Q: How can a binder grip a surface where hydrophobic side chains lie beside exposed charges?

A: It must cover the greasy parts while leaving charged groups a partner or access to water. Here that surface belongs to a bacterial HigB family toxin of a type II toxin-antitoxin system, and the binder is a nanobody. Every structure and binding effect is computed, not measured.

Q: The target is: MHIISRKKLLEAAREHGGIDAPLDSWYRTAKSAQWKNLQEVRQTYSYADGVPVGERVFTVFNISGNSFRLVTEIYYDDQTILIRHVLTHAEYDKGGWKK

The starting nanobody, numbered sequentially, is: QVQLVESGGGLVQPGGSLRLSCAASRSSLIYLKSGWYRQAPGKERESVASHFIDGDLIYADSVKGRFTISRDNAKNTVYLQMNSLKPEDTAVYYCTTRALGSPQRSWGQGTQVTVSS

Structure prediction before any mutation:
Amino acid sequence: MHIISRKKLLEAAREHGGIDAPLDSWYRTAKSAQWKNLQEVRQTYSYADGVPVGERVFTVFNISGNSFRLVTEIYYDDQTILIRHVLTHAEYDKGGWKK
Amino acid sequence: QVQLVESGGGLVQPGGSLRLSCAASRSSLIYLKSGWYRQAPGKERESVASHFIDGDLIYADSVKGRFTISRDNAKNTVYLQMNSLKPEDTAVYYCTTRALGSPQRSWGQGTQVTVSS
């Protein structure tokens, strides 16, 4: 799928030590994937979560086990993933990213 | 809803050129993707060219080096410059856009391109 953007993943890796490899692994997997719905995403990332916020749905991935959350928007009919946030577990649970 | 108005289709000889235009009705929207699809008789609709918000461009292999997608932000218009046209480029060409956060794409009505001697 087309990912917008790897730059945001690289910035997060500079800010948070130890997540370079798991984010790069996610990026390579998602770039080569042709996911058509959340069910297909969950075949690879069984704990991926679809979170509705208003009319939008965010797809949230676990990174480094339970330590980080990768918050995305997936446009399946455009085969495009928009990177929104890379958050610590604590930042994610506060819900500020839903604004 | 975004309304898309396509223009520039027509009949052209092999080796000729055409420029398609697609004007969008709402300049205040942020567009994730603008692009062109085509559908030939008896075939499935296929992606031709895409212009993404990050500036990336994607082309179908069959049109690389011959077609160029571009965007004029001031006019809120997407163009497809088609050079070195071949009979296999004959199709209805559809403009499409995805506004950021929109659950659905917007589509134009289509414009016919016919490449024939």
């Amino acid at each position: 799928m087309h990912i917008i953007s790897r730059k945001k993943l690289l910035e997060a890796a500079r800010e948070h030590g130890g997540i370079d490899a798991p984010l790069d692994s996610w990026y390579r997997t998602a770039k080569s994937a042709q996911w058509k719905n959340l069910q297909e995403v969950r075949q690879t990332y069984s704990y991926a979560d679809g979170v509705p916020v208003g009319e939008r749905v965010f797809t949230v991935f676990n990174i480094s086990g339970n330590s980080f959350r990768l918050v995305t928007e997936i446009y399946y009919d455009d085969q495009t993933i928009l990177i929104r946030h890379v958050l610590t577990h604590a930042e994610y649970d506060k819900g500020g990213w839903k604004k | 809803q975004v309304q898309l108005v396509e223009s520039g289709g027509g009949l052209v000889q092999p080796g000729g050129s055409l420029r398609l235009s697609c004007a969008a009705s709402r300049s205040s929207l942020i567009y994730l993707k603008s692009g062109w699809y085509r559908q030939a008789p008896g075939k499935e609709r296929e992606s031709v060219a895409s212009h993404f918000i990050d500036g990336d461009l994607i082309y179908a292999d069959s049109v690389k080096g011959r077609f160029t997608i571009s965007r004029d932000n001031a006019k809120n218009t997407v163009y497809l410059q088609m050079n070195s046209l071949k009979p296999e480029d004959t199709a209805v060409y559809y403009c499409t856009t995805r506004a950021l956060g929109s659950p659905q794409r917007s589509w134009g009505q289509g414009t016919q391109v016919t490449v024939s001697s």

Where do they meet?

A: The binder's CDR1 loop meets target Tyr75, Asp78 and Thr80. CDR2 covers target strand residues His2 and Ile4, and CDR3 reaches Tyr75 and the helical Asp77 and Asp78. Mutations are always the binder's, and each variant builds on the best design so far, the incumbent.

Q: Imagine Lys33His+Ile58Leu. Lys33 in CDR1 forms a salt bridge with target Asp78, and Ile58 in CDR2 grazes His2. How would affinity compare?

A: Predicted affinity is far lower, with no reliable pose. Mostly neutral histidine may replace that bridge poorly, though either mutation could be responsible.

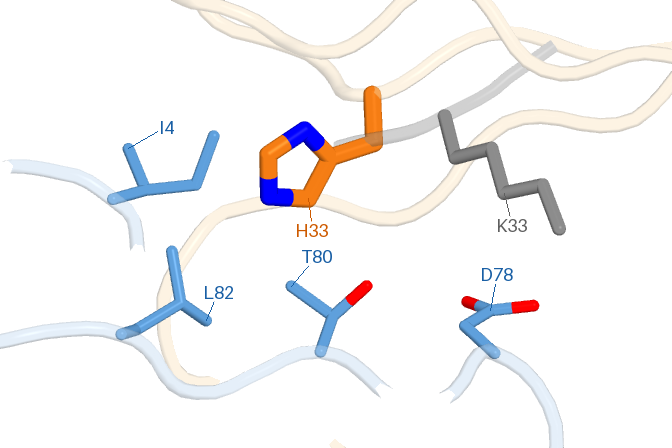
Lys33His near target Asp78 and Thr80, with the old side chain gray, the new orange and the target blue. The close-ups each come from a single predicted structure, whose polar contacts are dashed; the text counts only contacts that most of the models share.

Q: Asp56 in CDR2 rests against target His2, while Leu100 in CDR3 skims Arg56, Tyr75 and Leu82. What is expected of Asp56Tyr+Leu100Val?

A: Probably improved binding, making this the incumbent. Tyr56 keeps the His2 contact and Val100 settles against Leu82. Both an aromatic neighbor for histidine and a snugger hydrophobic fit could help.

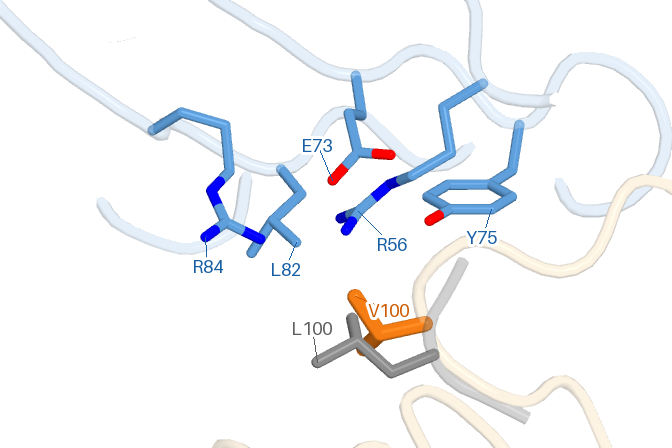
Leu100Val near target Arg56, Tyr75 and Leu82.

Q: Report the expectation for Phe52Leu+Tyr56Arg+Arg98Tyr. In CDR2, Phe52 contacts target His2, Ile4 and Thr80, and Tyr56 contacts His2. Arg98 in CDR3 lies against Tyr75 and bridges to Asp77 and Asp78.

A: Likely severely impaired, with no dependable pose. Removing two rings and the salt bridges together may strip away too much.

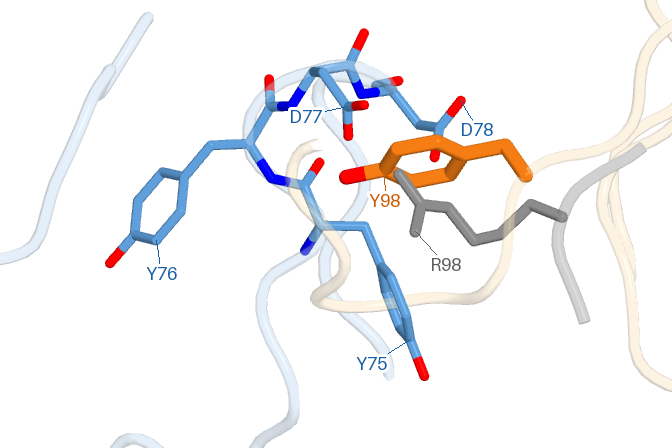
Arg98Tyr near target Tyr75, Asp77 and Asp78, overlaid on the earlier pose.

Q: In CDR3, Ala99 brushes target Tyr75 and Pro103 has no steady partner. Is Ala99Val+Pro103Arg an improvement?

A: Yes, a predicted improvement, and the new incumbent. Val99 still only brushes Tyr75, and Arg103 grazes target Glu55. Phe52 loses Ile4, while binder Arg98 and Arg105 lose their bridges to Asp77. The contacts do not explain the gain.

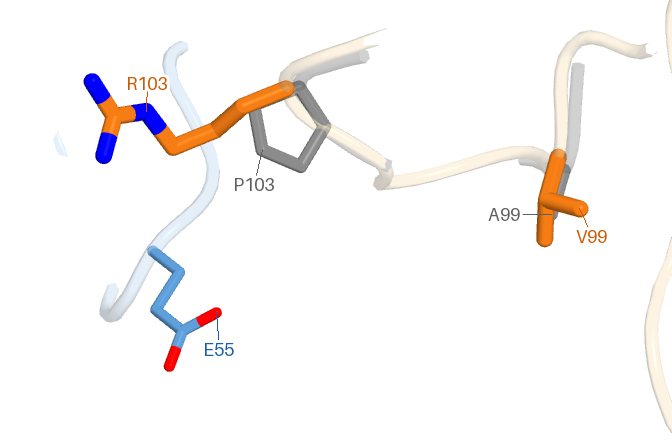
Ala99Val+Pro103Arg with target Glu55.

Q: What affinity change is expected from Phe52Leu+Val100Ile? Phe52 now touches target His2 and Thr80, and Val100 touches Leu82.

A: A large predicted decrease, without a reliable pose. Both variants carrying Leu52 fare badly, suggesting that the ring matters, though neither isolates it.

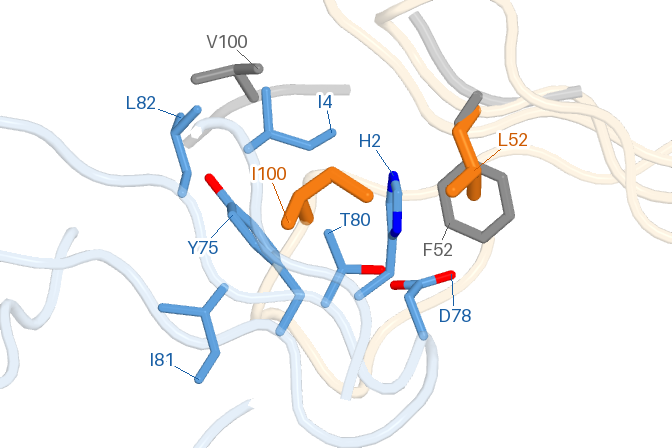
Phe52Leu+Val100Ile near target His2, Thr80 and Leu82, overlaid on the earlier pose.

Q: Asp54 in CDR2 hydrogen-bonds to target His2 and touches Ile4. Arg105 in CDR3 bridges to Asp78. Does Asp54Ser+Arg105Ile bind more or less avidly?

A: Far less avidly, the model says. Ser54 retains the hydrogen bond and the Ile4 contact, but Ile105 hardly reaches Asp78, and binder Lys33 loses a hydrogen bond to that residue's backbone. A weakened hold on Asp78 is a plausible cause.

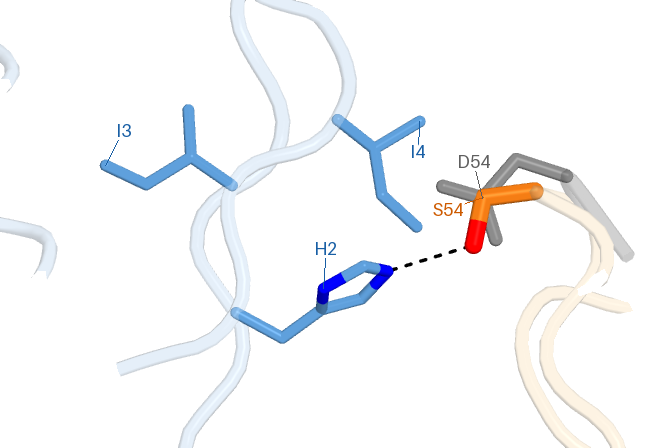
Asp54Ser beside target His2 and Ile4.

Q: Imagine Ile53Val+Asp54Gln. Both CDR2 residues touch target Ile4, and Asp54 bonds to His2. How would affinity compare?

A: Predicted affinity is much lower, and the pose is uncertain. Valine offers less hydrophobic surface, and glutamine may be too long for the His2 bond.

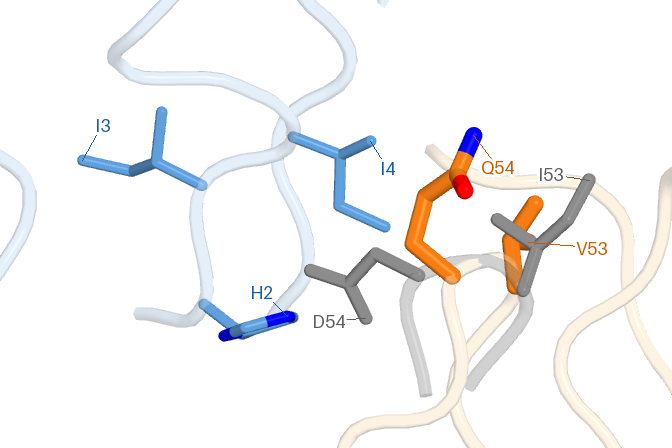
Ile53Val+Asp54Gln near target His2 and Ile4, overlaid on the earlier pose.

Q: What is expected of Ile53Val+Gly101Met+Arg105Ser? Ile53 contacts target Ile4, Gly101 in CDR3 makes a backbone hydrogen bond to Tyr75, and Arg105 pairs with Asp78.

A: Probably greatly diminished binding. Val53 keeps Ile4, Phe52 regains it, and Met101 keeps the backbone bond while reaching target Arg56. However, Ser105 offers Asp78 only a hydrogen bond, Lys33 loses its backbone bond there, and Asp54 sits less closely against His2. The lost charge pair may outweigh the additions.

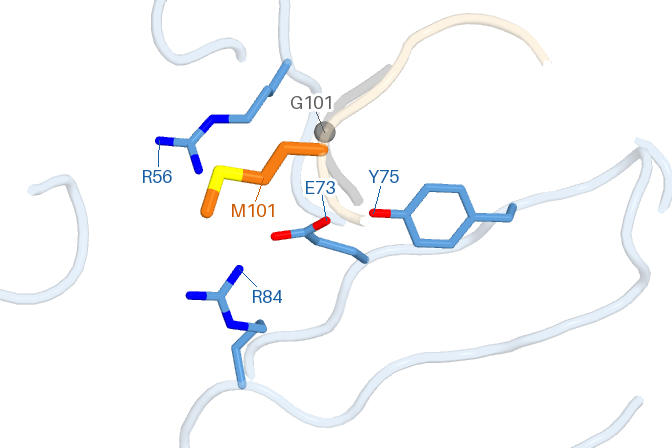
Gly101Met near target Arg56 and Tyr75.

Q: Report the expectation for Lys33Val+Ile53Leu+Ser102Ala. Lys33 touches target Asp78 and bonds to its backbone, Ile53 touches Ile4, and Ser102 in CDR3 skims Tyr75.

A: Likely improved, and it becomes the incumbent. Val33 rests against Asp78, Leu53 against Ile4, and Ala102 still skims Tyr75. Arg105 lies less snugly against Asp78 but keeps its bridge. Position 33 apparently needs no charge here, though the contacts leave the gain unexplained.

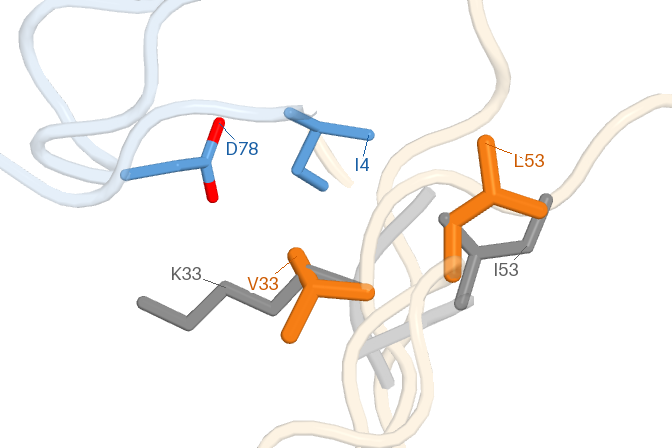
Lys33Val+Ile53Leu with target Asp78 and Ile4.

Q: Leu53 covers target Ile4, and Ala102 just reaches Tyr75. Is Leu53Trp+Ala102Arg an improvement?

A: No, a large predicted regression. Trp53 contacts Leu82 instead of Ile4, and Arg102 adds no firm contact. The indole may be too bulky to sit over Ile4.

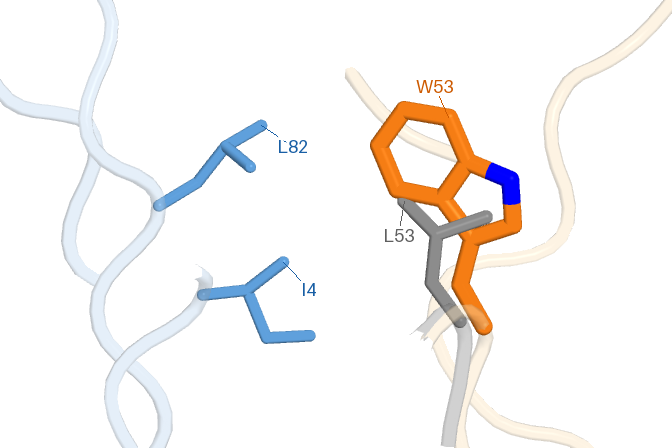
Leu53Trp with target Ile4 and Leu82.

Q: What affinity change is expected from Asp54Thr+Gly101Glu? Asp54 bonds to target His2, and Gly101's backbone to Tyr75.

A: A steep predicted decrease, with no trustworthy pose. Threonine may disturb the His2 bond, or CDR3 may need glycine's flexibility.

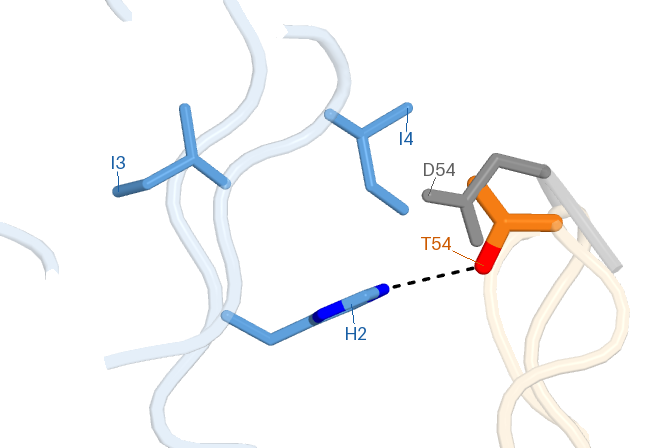
Asp54Thr beside target His2 and Ile4.

Q: With Asp54 on target His2 and Ile4, and Val100 on Leu82, does Asp54Glu+Val100Arg bind more or less avidly?

A: Far less avidly in the prediction, which finds no secure pose. Glutamate keeps the charge but may overshoot, while arginine puts a charge beside hydrophobic Leu82.

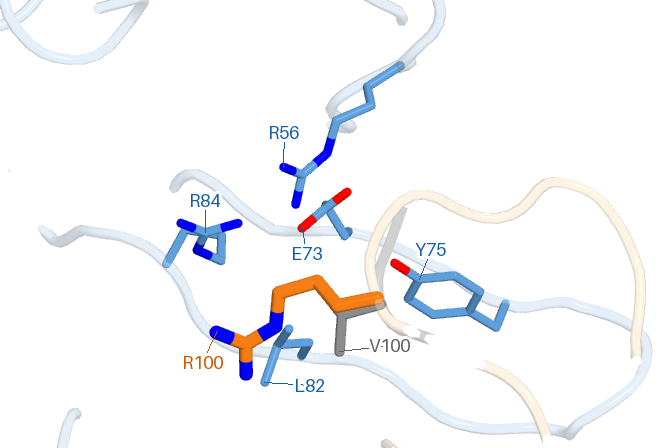
Val100Arg near target Arg56 and Leu82, overlaid on the earlier pose.

Q: Imagine Phe52Tyr+Leu53Gly+Val99Leu. Phe52 contacts target His2 and Ile4, Leu53 contacts Ile4, and Val99 brushes Tyr75. How would affinity compare?

A: Predicted affinity is far lower, and the pose is unresolved. Glycine removes a side chain covering Ile4, one possible cause among three.

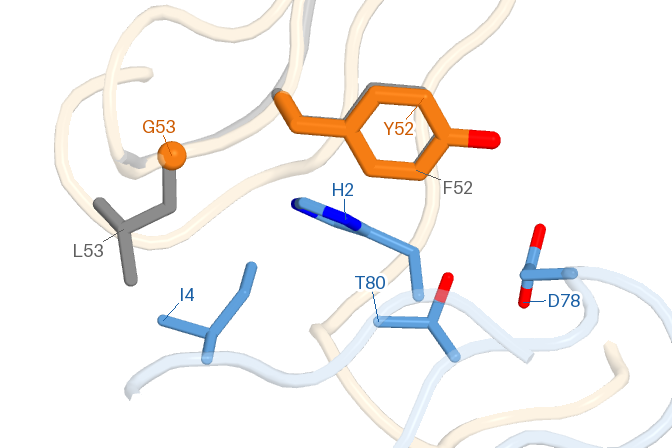
Phe52Tyr+Leu53Gly near target His2 and Ile4, overlaid on the earlier pose.

Q: What is expected of Arg98Leu+Val100Ile+Arg103Asp? Arg98 touches target Tyr75 and bridges to Asp78, Val100 meets Leu82, and Arg103 has no steady partner.

A: Probably much weaker binding. Leu98 keeps Tyr75, Ile100 keeps Leu82, and Asp103 stays unpaired. Both the bridge from position 98 and Val33's contact with Asp78 disappear, again implicating that acid.

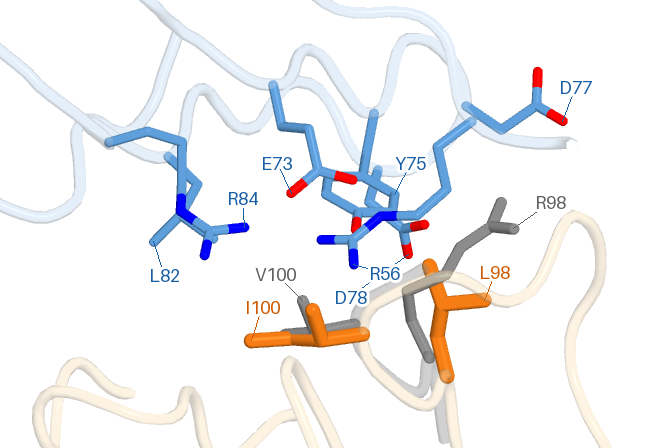
Arg98Leu+Val100Ile near target Tyr75, Asp78 and Leu82.

Q: Report the expectation for Phe52His+Tyr56Leu. Both old rings touch target His2, and Phe52 also touches Ile4.

A: Likely impaired. Both replacements keep His2, but His52 misses Ile4 and Val33 loses Asp78. A smaller, more polar ring may suit this patch less well.

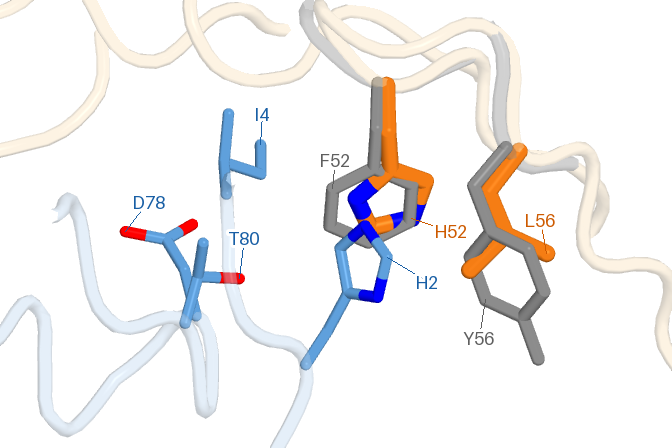
Phe52His+Tyr56Leu near target His2 and Ile4.

Q: Leu53 sits on target Ile4, and Arg105 pairs with Asp78. Is Leu53Phe+Arg105Tyr an improvement?

A: No, a large predicted regression, with no convincing pose. Phenylalanine may crowd Ile4, and tyrosine cannot form the salt bridge.

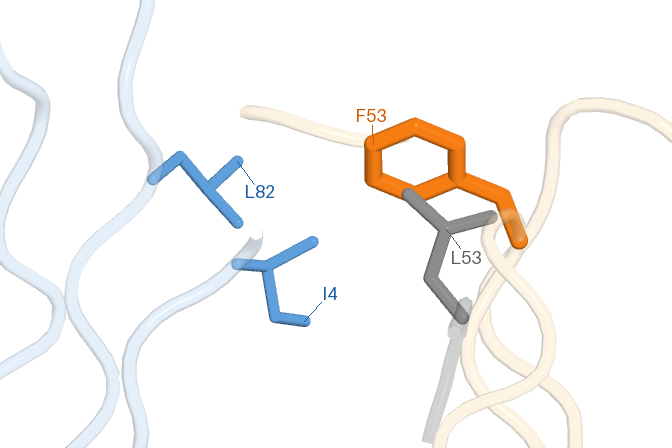
Leu53Phe with target Ile4 and Leu82.

Q: Which design is best overall?

A: The one carrying Lys33Val+Ile53Leu+Asp56Tyr+Ala99Val+Leu100Val+Ser102Ala+Pro103Arg. It has a confidently modelled interface and is predicted to bind far better than the start.

Its sequence is: QVQLVESGGGLVQPGGSLRLSCAASRSSLIYLVSGWYRQAPGKERESVASHFLDGYLIYADSVKGRFTISRDNAKNTVYLQMNSLKPEDTAVYYCTTRVVGARQRSWGQGTQVTVSS

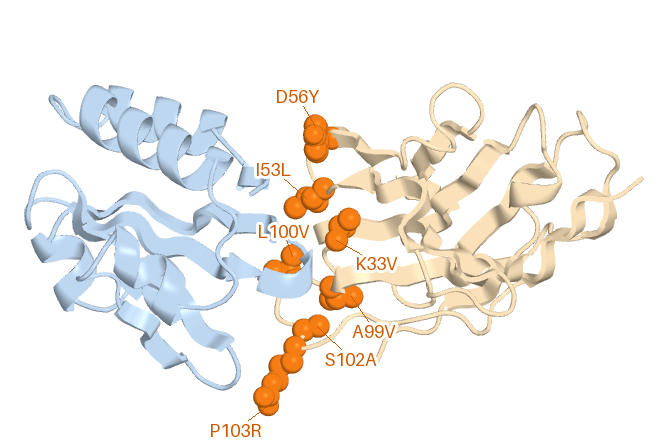
The final complex, with the target pale blue, the binder pale orange and the changed side chains as orange spheres.

Q: What does this target want from a binder?

A: The predictions favor aromatic Phe52 and Tyr56 against target His2, short, acidic Asp54 hydrogen-bonding to it, and a medium aliphatic residue such as Leu53 on Ile4. Binder Leu32, never varied, covers target Tyr75, Thr80 and Leu82, while compact Val100 meets Leu82 and Gly101's backbone bonds to Tyr75. Target Asp78 is best served by Arg98 and Arg105, with Val33 alongside, whereas bridges to Asp77 seem dispensable.

They disfavor removing either of those arginines, replacing Phe52 or Asp54, shrinking position 53 or making it aromatic, and enlarging positions 100 or 101. Because mutations always come in groups, each preference remains an inference.